# Designing a minibinder for the phosphohistidine phosphatase SixA

The target is the phosphohistidine phosphatase SixA from an Acidobacteriota bacterium.

Target sequence: MQLHLLRHGRAEDEGPGASDLARKLTPRGRAEVQQVLERVRRAGAVPSLILSSPYVRAFESAEIAAKILGYAGTIIRTDALLPISAPRRIWDEIRSQQTESQILLAGHQPLLGQLLANLLGALALQVAMRPATLVRIDVDHFGAEPHGVLHWVLPPELAAE

Starting binder sequence: MSAEELKEEFEARFREVLAGIEDEDEREDFRDYRSFVLMAVELFKRLKERGVPPETIRRLQREVLENQRRSFKDVDSDLQELFEKILEKLS

This is the structural model for those sequences.
């Protein structure tokens, strides 16, 4: 299975009567997510499942990914990707989906960096996943402990042509 | 002070600290810290309202605070103190 970890793009400040949950992507945030996903589209990656945090900025990032990559399924919202969740909750979700060929996860820092550290068996690893950064990890075994192999990290400034 | 009043103090201090950060990447990381804190506050507010035992709430709060310390380095000490005080009111 291929895992794609997407940190949501840059988001606006809260609008009148809005909450942190409802913060939308800025025009720059949208453009950066588009640039990263367009680069991945050229490599031929197509998710079989997209999971998203219910936070608007994460879900909007997942919608951009779905559109650019040609994903026709429903984007599934999961509490496993909430900002205060834990890598084990995400791993349990991944294990329940182990027949999928490619899962894209749209979420937040520091949780996605913590998941990456757990997948690599390097719990002290510090990961600076900038907004709109996309990471590919391959997972071949679905034991109780997270495990995978890092293939690449793509921040938006490296996705620009 | 109530949890809501402490949350208002947290937000005021957050804006003050954010205004002193010029680097856009540091600003976004600092906004993620705020999102973490606000989600934690909302979670414990809901758990308390649902009658979750205080001992269980306090155990979960210790786990969240440990996660905060591990995940967010060089956070303003006044913000950390305010976060802890808010959680204390929600236990």
């Amino acid at each position: 299975m291929q895992l794609h970890l997407l940190r949501h793009g840059r988001a606006e400040d809260e609008g009148p009567g809005a909450s942190d949950l409802a913060r939308k992507l800025t025009p720059r945030g949208r453009a950066e997510v588009q640039q990263v996903l367009e680069r991945v589209r050229r490599a031929g990656a197509v998710p079989s499942l997209i999971l998203s945090s219910p936070y608007v900025r994460a879900f909007e990032s997942a919608e951009i990914a779905a559109k650019i990559l040609g994903y026709a399924g429903t984007i599934i919202r999961t509490d496993a990707l909430l900002p205060i969740s834990a890598p084990r909750r995400i791993w349990d979700e991944i294990r329940s989906q182990q027949t999928e060929s490619q899962i894209l996860l749209a979420g937040h820092q520091p949780l996605l960096g913590q998941l990456l550290a757990n997948l690599l068996g390097a719990l002290a690893l510090q990961v600076a996943m900038r907004p709109a950064t996309l990471v590919r990890i391959d997972v071949d075994h679905f034991g109780a402990e997270p495990h995978g192999v890092l293939h690449w990290v793509l921040p938006p400034e490296l996705a620009a042509e | 002070m109530s949890a809501e009043e402490l949350k208002e103090e947290f937000e005021a201090r957050f804006r003050e600290v954010l205004a002193g950060i010029e680097d856009e990447d540091e600003r976004e990381d600092f906004r993620d810290y705020r999102s973490f804190v606000l989600m934690a506050v909302e979670l414990f507010k809901r758990l308390k309202e649902r009658g979750v035992p205080p001992e269980t709430i306090r155990r979960l709060q210790r786990e969240v605070l440990e996660n905060q310390r591990r995940s967010f380095k060089d956070v303003d000490s006044d913000l950390q103190e305010l976060f802890e005080k808010i959680l204390e009111k929600l236990s």

Every structure and every verdict on binding here comes from computation rather than experiment.

1. What does arginine in place of the binder's Lys73 do? Result: Predicted binding is essentially unchanged. Both side chains only graze the target's Gln126 from a binder loop, so exchanging these long, positive residues alters little. The starting design remains the parent sequence.

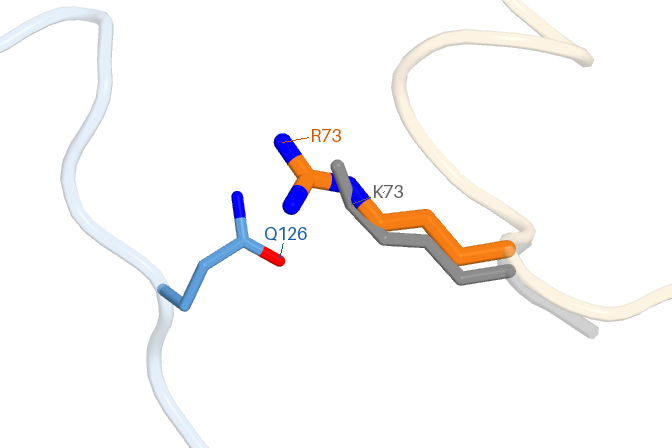
Arginine (orange) in place of the binder's Lys73 (gray), with the target's Gln126 in blue. Each close-up shows one of several predicted models, with close polar atoms joined by dashes; the text follows the consensus of the predictions, so the two can differ.

2. How does the binder fare with glutamate in place of Asp25 and leucine in place of Phe72? Result: The pair is predicted to impair binding and is dropped. Asp25, in the binder's second helix, forms salt bridges with the target's Arg10 and Arg130. The longer glutamate loses these and lies against Arg130 and Pro131, although binder Glu24 gains a bridge to Arg10. Leu72 keeps phenylalanine's contact with target Pro110, while neighboring Ser71 loses its hydrogen bond to target Gln114. Either substitution could be responsible.

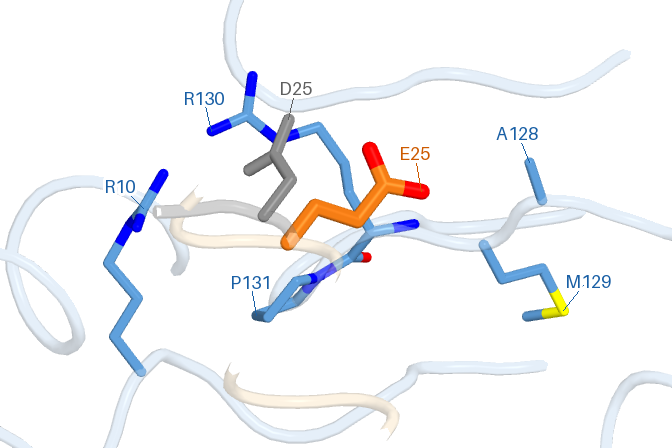
Glutamate in place of the binder's Asp25, near target Arg10, Arg130 and Pro131.

3. What happens with glutamine in place of the binder's Asp32? Result: This variant is predicted to destabilize the complex, so the parent sequence stands. Asp32, also in the second helix, makes a salt bridge with Arg7 on a target strand. Neutral glutamine hydrogen-bonds to target His8 instead, which is probably a poor trade for a charge pair. Binder Arg34 also loses its bridge to target Asp20, while binder Arg27 gains one to Asp13.

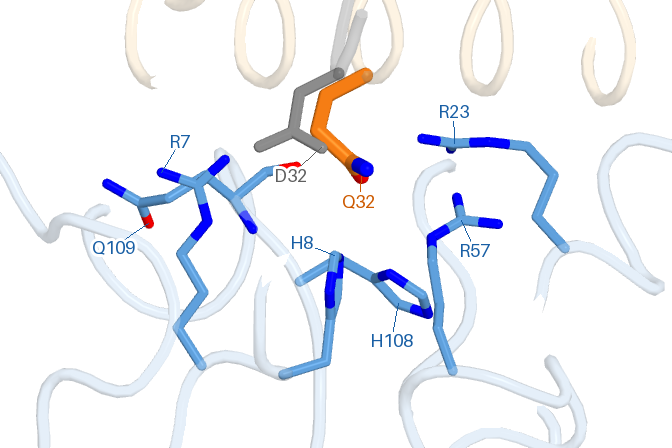
Glutamine in place of the binder's Asp32, near target Arg7, His8 and Arg57.

4. And asparagine in place of Asp32? Result: It too is predicted to impair binding and is discarded. Asparagine hydrogen-bonds to the backbone of target Gln109, but the salt bridge to Arg7 is gone. Because asparagine is nearly the same size and shape as aspartate, the missing negative charge is the likely cause.

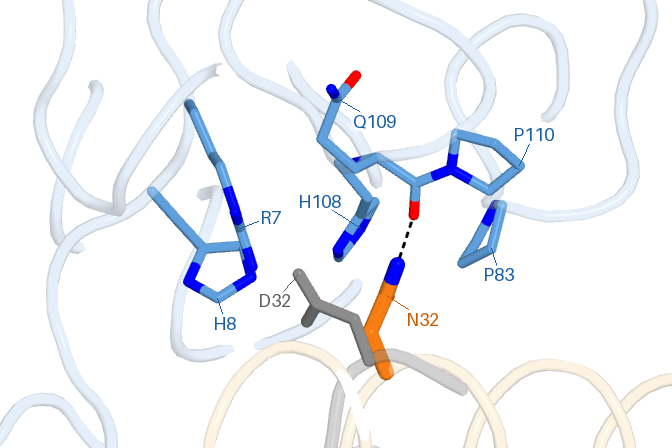
Asparagine in place of the binder's Asp32, near target Arg7, His8 and Gln109.

5. What comes of leucine in place of the binder's Arg31? Result: The substitution is predicted to improve binding, and it enters the parent sequence. Arg31 pairs with the target's Asp13, but it also brings positive charge close to the target's Arg23. Leucine rests against both of these loop residues, presumably removing the repulsion. Meanwhile, binder Arg27 takes over the salt bridge to Asp13, binder Glu28 gains a hydrogen bond to the backbone of target Ala11, and binder Arg34 loses its bridge to Glu14.

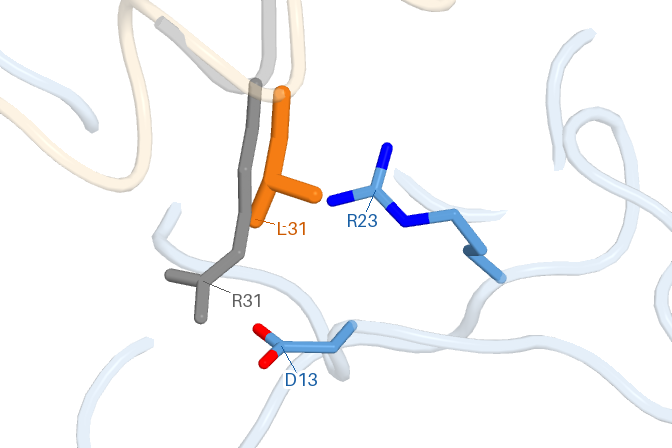
Leucine in place of the binder's Arg31, beside target Asp13 and Arg23.

6. How does lysine in place of the binder's Glu28 turn out? Result: It is predicted to destabilize the complex severely and is not kept. In the parent, Glu28 touches target His8 and Pro131, hydrogen-bonds to the Ala11 backbone and pairs with Arg23. The variant yields no reliable bound structure, so its contacts are unknown. A plausible explanation is that lysine puts a positive charge into a patch lined with target arginines.

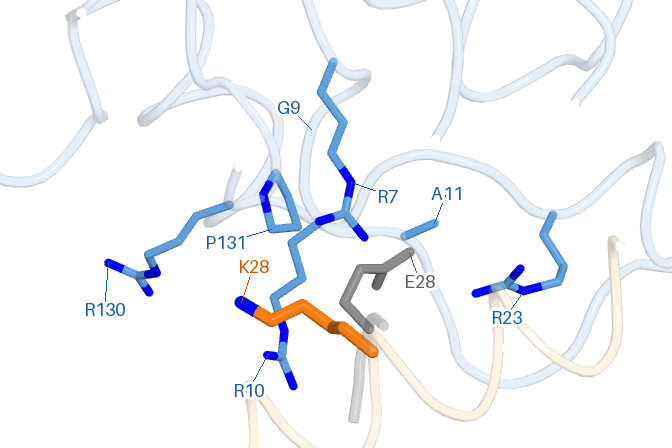
Lysine in place of the binder's Glu28, among target Arg7, Arg10, Ala11, Arg23 and Pro131.

7. What is the effect of proline in place of the binder's Met1? Result: The predicted stability of the complex holds steady. Neither residue makes lasting contact with the target from this end of the chain, and the parent keeps methionine.

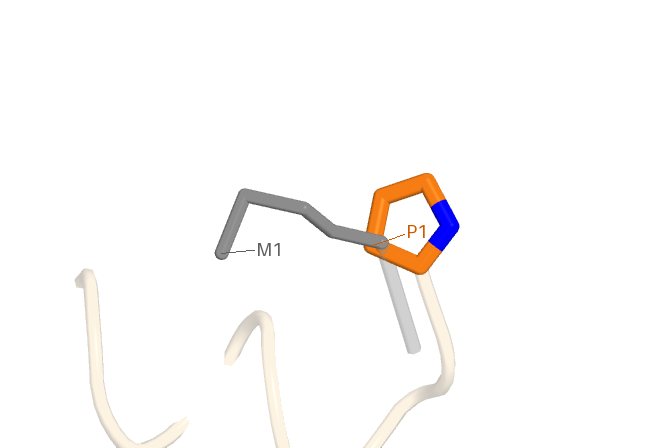
Proline in place of the binder's Met1, with no target residue near enough to be drawn.

8. What about glycine in place of Ala40 together with valine in place of Leu65? Result: Together they are predicted to stabilize the complex, and both join the parent sequence. Binder position 40 only brushes target Ile84 before and after, and position 65, in the third helix, has no persistent target contact in either form. The contacts do not explain the gain, and neither substitution can be credited alone.

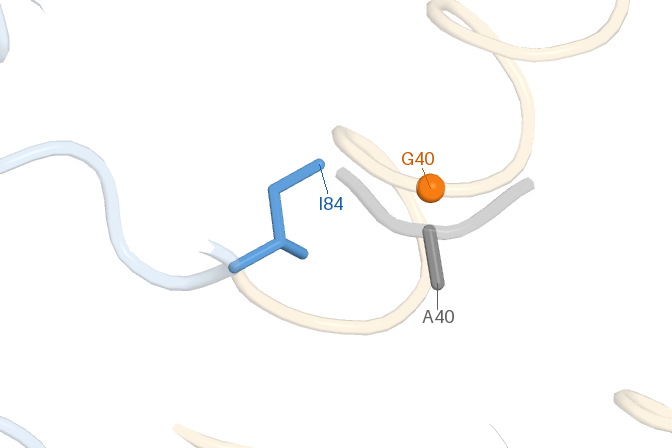
Glycine in place of the binder's Ala40, near target Ile84.

9. How do glutamine in place of Glu28 and tryptophan in place of Phe72 affect the binder? Result: Predicted binding stays about level, and neither is carried forward. Gln28 keeps the contacts with the target's Ala11 backbone and Pro131, trades His8 for Arg10, and gives up the salt bridge to Arg23. Trp72 sits against target Pro110 as phenylalanine does. Unless the substitutions offset each other, position 28 seems to tolerate a neutral side chain far better than a positive one.

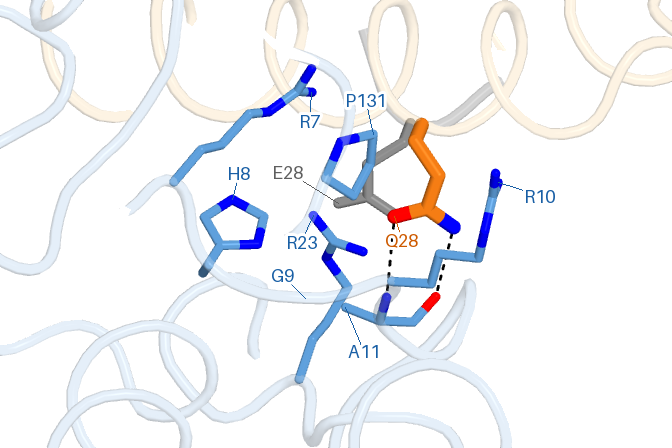
Glutamine in place of the binder's Glu28, near target Arg10, Ala11, Arg23 and Pro131.

10. What follows from phenylalanine in place of the binder's Asp32? Result: The variant is predicted to impair binding drastically and is set aside. In the current parent, Asp32 forms salt bridges with target Arg7 and Arg57 and a hydrogen bond with His8. With phenylalanine, no bound arrangement can be modelled with confidence. The ring probably adds crowding to the loss of charge already seen with glutamine and asparagine.

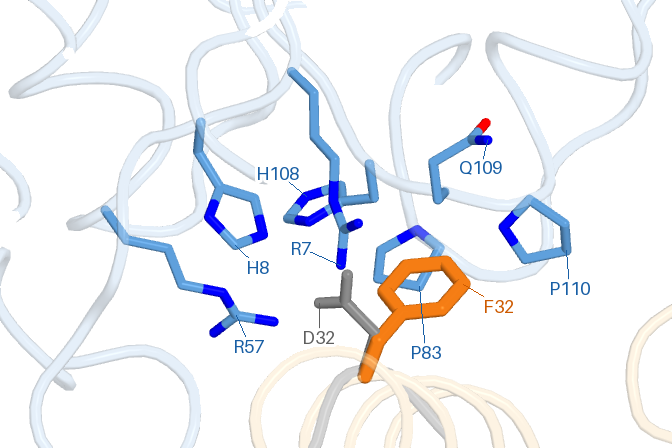
Phenylalanine in place of the binder's Asp32, overlaid on the parent's pose near target Arg7, His8 and Arg57.

11. Does tyrosine in place of the binder's Leu43 make a difference? Result: The complex is predicted to be about as stable as before, so leucine stays. Both side chains lean on target Ile84, suggesting that this spot has room for an aromatic ring. Farther away, binder Glu28 loses its contacts with target His8, Ala11 and Arg23, with no evident net cost.

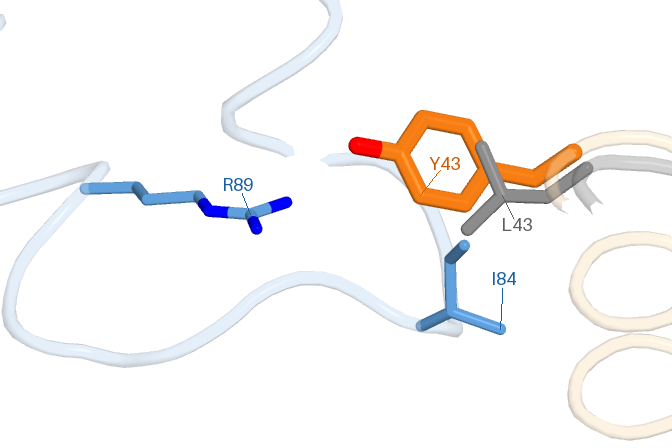
Tyrosine in place of the binder's Leu43, near target Ile84 and Arg89.

12. What do serine in place of Leu31 and methionine in place of Ser35 bring? Result: The combination is predicted to destabilize the complex greatly, and the parent sequence is retained. In the parent, Leu31 lies against target Asp13 and Arg23, while Ser35 hydrogen-bonds to target Asp20 and Arg57 and touches Pro83. The variant gives no dependable docked structure. Serine may be too small to replace leucine, or methionine too large and nonpolar for its site, but the effects cannot be separated.

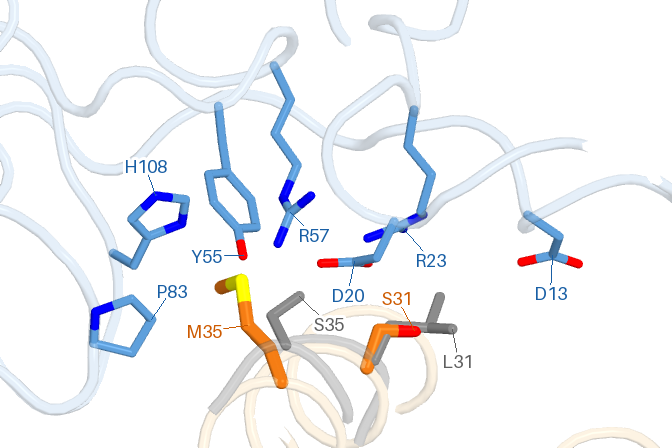
Serine in place of the binder's Leu31 and methionine in place of Ser35, near target Asp13, Asp20, Arg23 and Arg57.

13. How does the binder respond to tyrosine in place of Arg27 and glycine in place of Ser35? Result: These substitutions are predicted to impair binding, and neither is adopted. Tyr27 only skims target Asp13, where arginine makes a salt bridge. Gly35, lacking a hydroxyl, loses the hydrogen bonds to target Asp20 and Arg57. Binder Arg34 and Leu38 also lose contact with Asp20. Binder Arg15 reaches target Asp13 and Gly15, apparently without making up for these losses, and the blame may lie with either substitution or both.

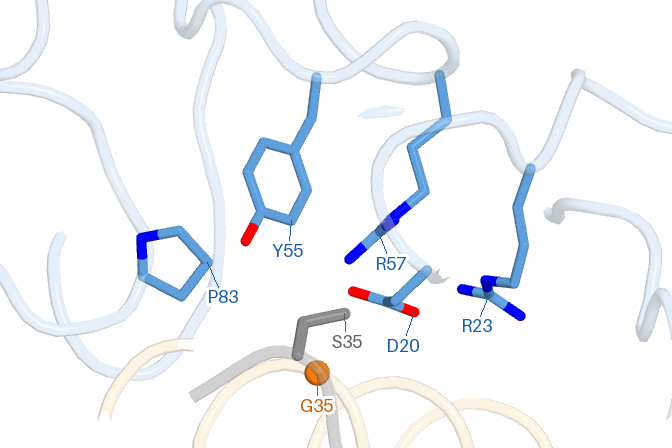
Glycine in place of the binder's Ser35, near target Asp20, Tyr55 and Arg57.

14. What does alanine in place of the binder's Met39 do? Result: Alanine is predicted to improve binding and becomes part of the parent sequence. Methionine presses against target Tyr55, Leu82 and Ile84, whereas alanine keeps only the Ile84 contact. Less contact does not obviously explain a gain, though the long, flexible methionine may fit awkwardly where a methyl group lets the helix settle.

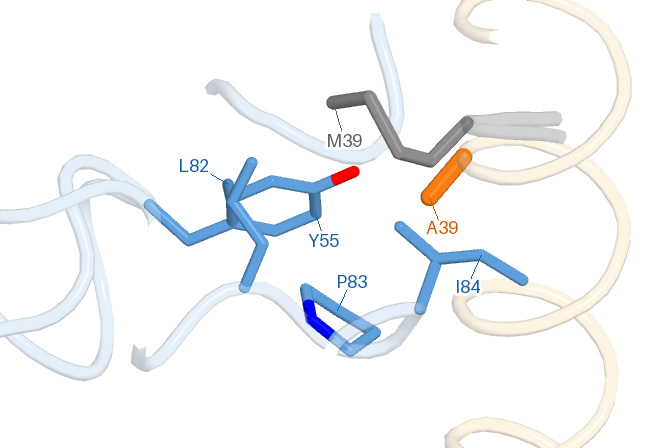
Alanine in place of the binder's Met39, near target Tyr55, Leu82, Pro83 and Ile84.

15. What happens with tyrosine in place of the binder's Leu18? Result: Predicted binding is much the same, and leucine is kept. From the first helix, leucine makes no sustained target contact, while tyrosine reaches target Asp13 with a hydrogen bond. A bond at the rim of the interface may add little because water can serve as a partner just as well.

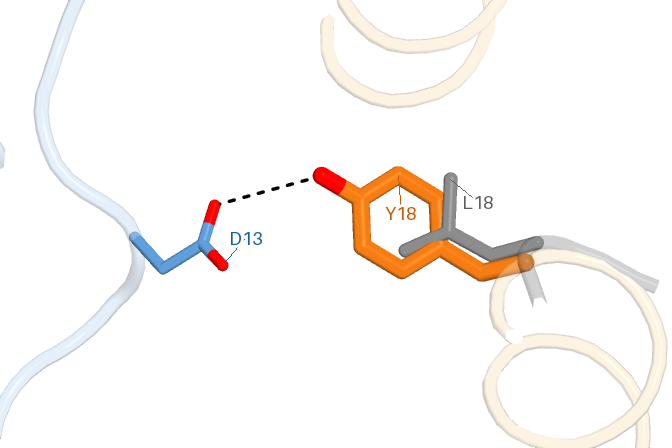
Tyrosine in place of the binder's Leu18, near target Asp13.

The best design overall carries leucine in place of Arg31, alanine in place of Met39, glycine in place of Ala40 and valine in place of Leu65. It is predicted to bind far better than the starting design, and its interface is modelled with confidence.

Final binder sequence: MSAEELKEEFEARFREVLAGIEDEDEREDFLDYRSFVLAGVELFKRLKERGVPPETIRRLQREVVENQRRSFKDVDSDLQELFEKILEKLS

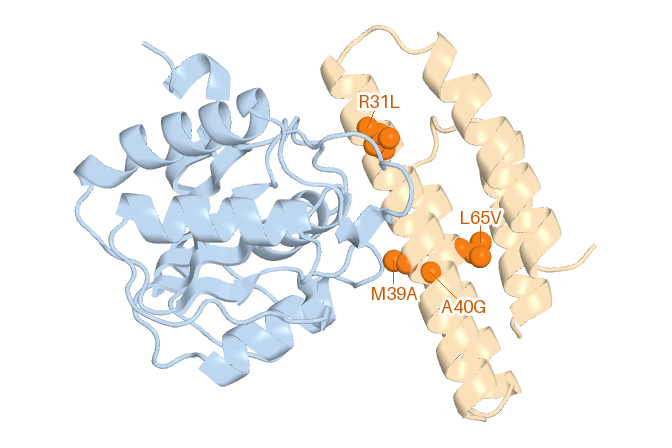
The final complex, with the target in pale blue, the binder in pale orange and the side chains that differ from the start as orange spheres.

Against SixA, the predictions favor a second helix that presents acidic side chains to the target's arginines. The clearest case is the binder's Asp32, which engages target Arg7, Arg57 and His8, and for which every replacement tried fares worse. Binder Glu24 pairs with Arg28, Asp25 with Arg10 and Arg130, and Asp29 with Arg7. Positive charge near target Arg23 is best avoided: binder position 28 favors glutamate or perhaps glutamine over lysine, and position 31 favors leucine over arginine, although Leu31 is not among the final model's steady contacts. A small hydrogen-bonding serine appears to suit binder position 35, between target Asp20 and Arg57, though it is only ever replaced alongside another residue.

Around target Ile84, the predictions favor a nonpolar surface built from the binder's Phe36, Ala39, Leu43 and Val64, with a small side chain at 39. Binder Asn67 and Ser71 supply hydrogen bonds to target Gln114, and an aromatic residue at 72 covers Pro110. The peripheral substitutions at binder positions 1, 18 and 73 offer no predicted advantage.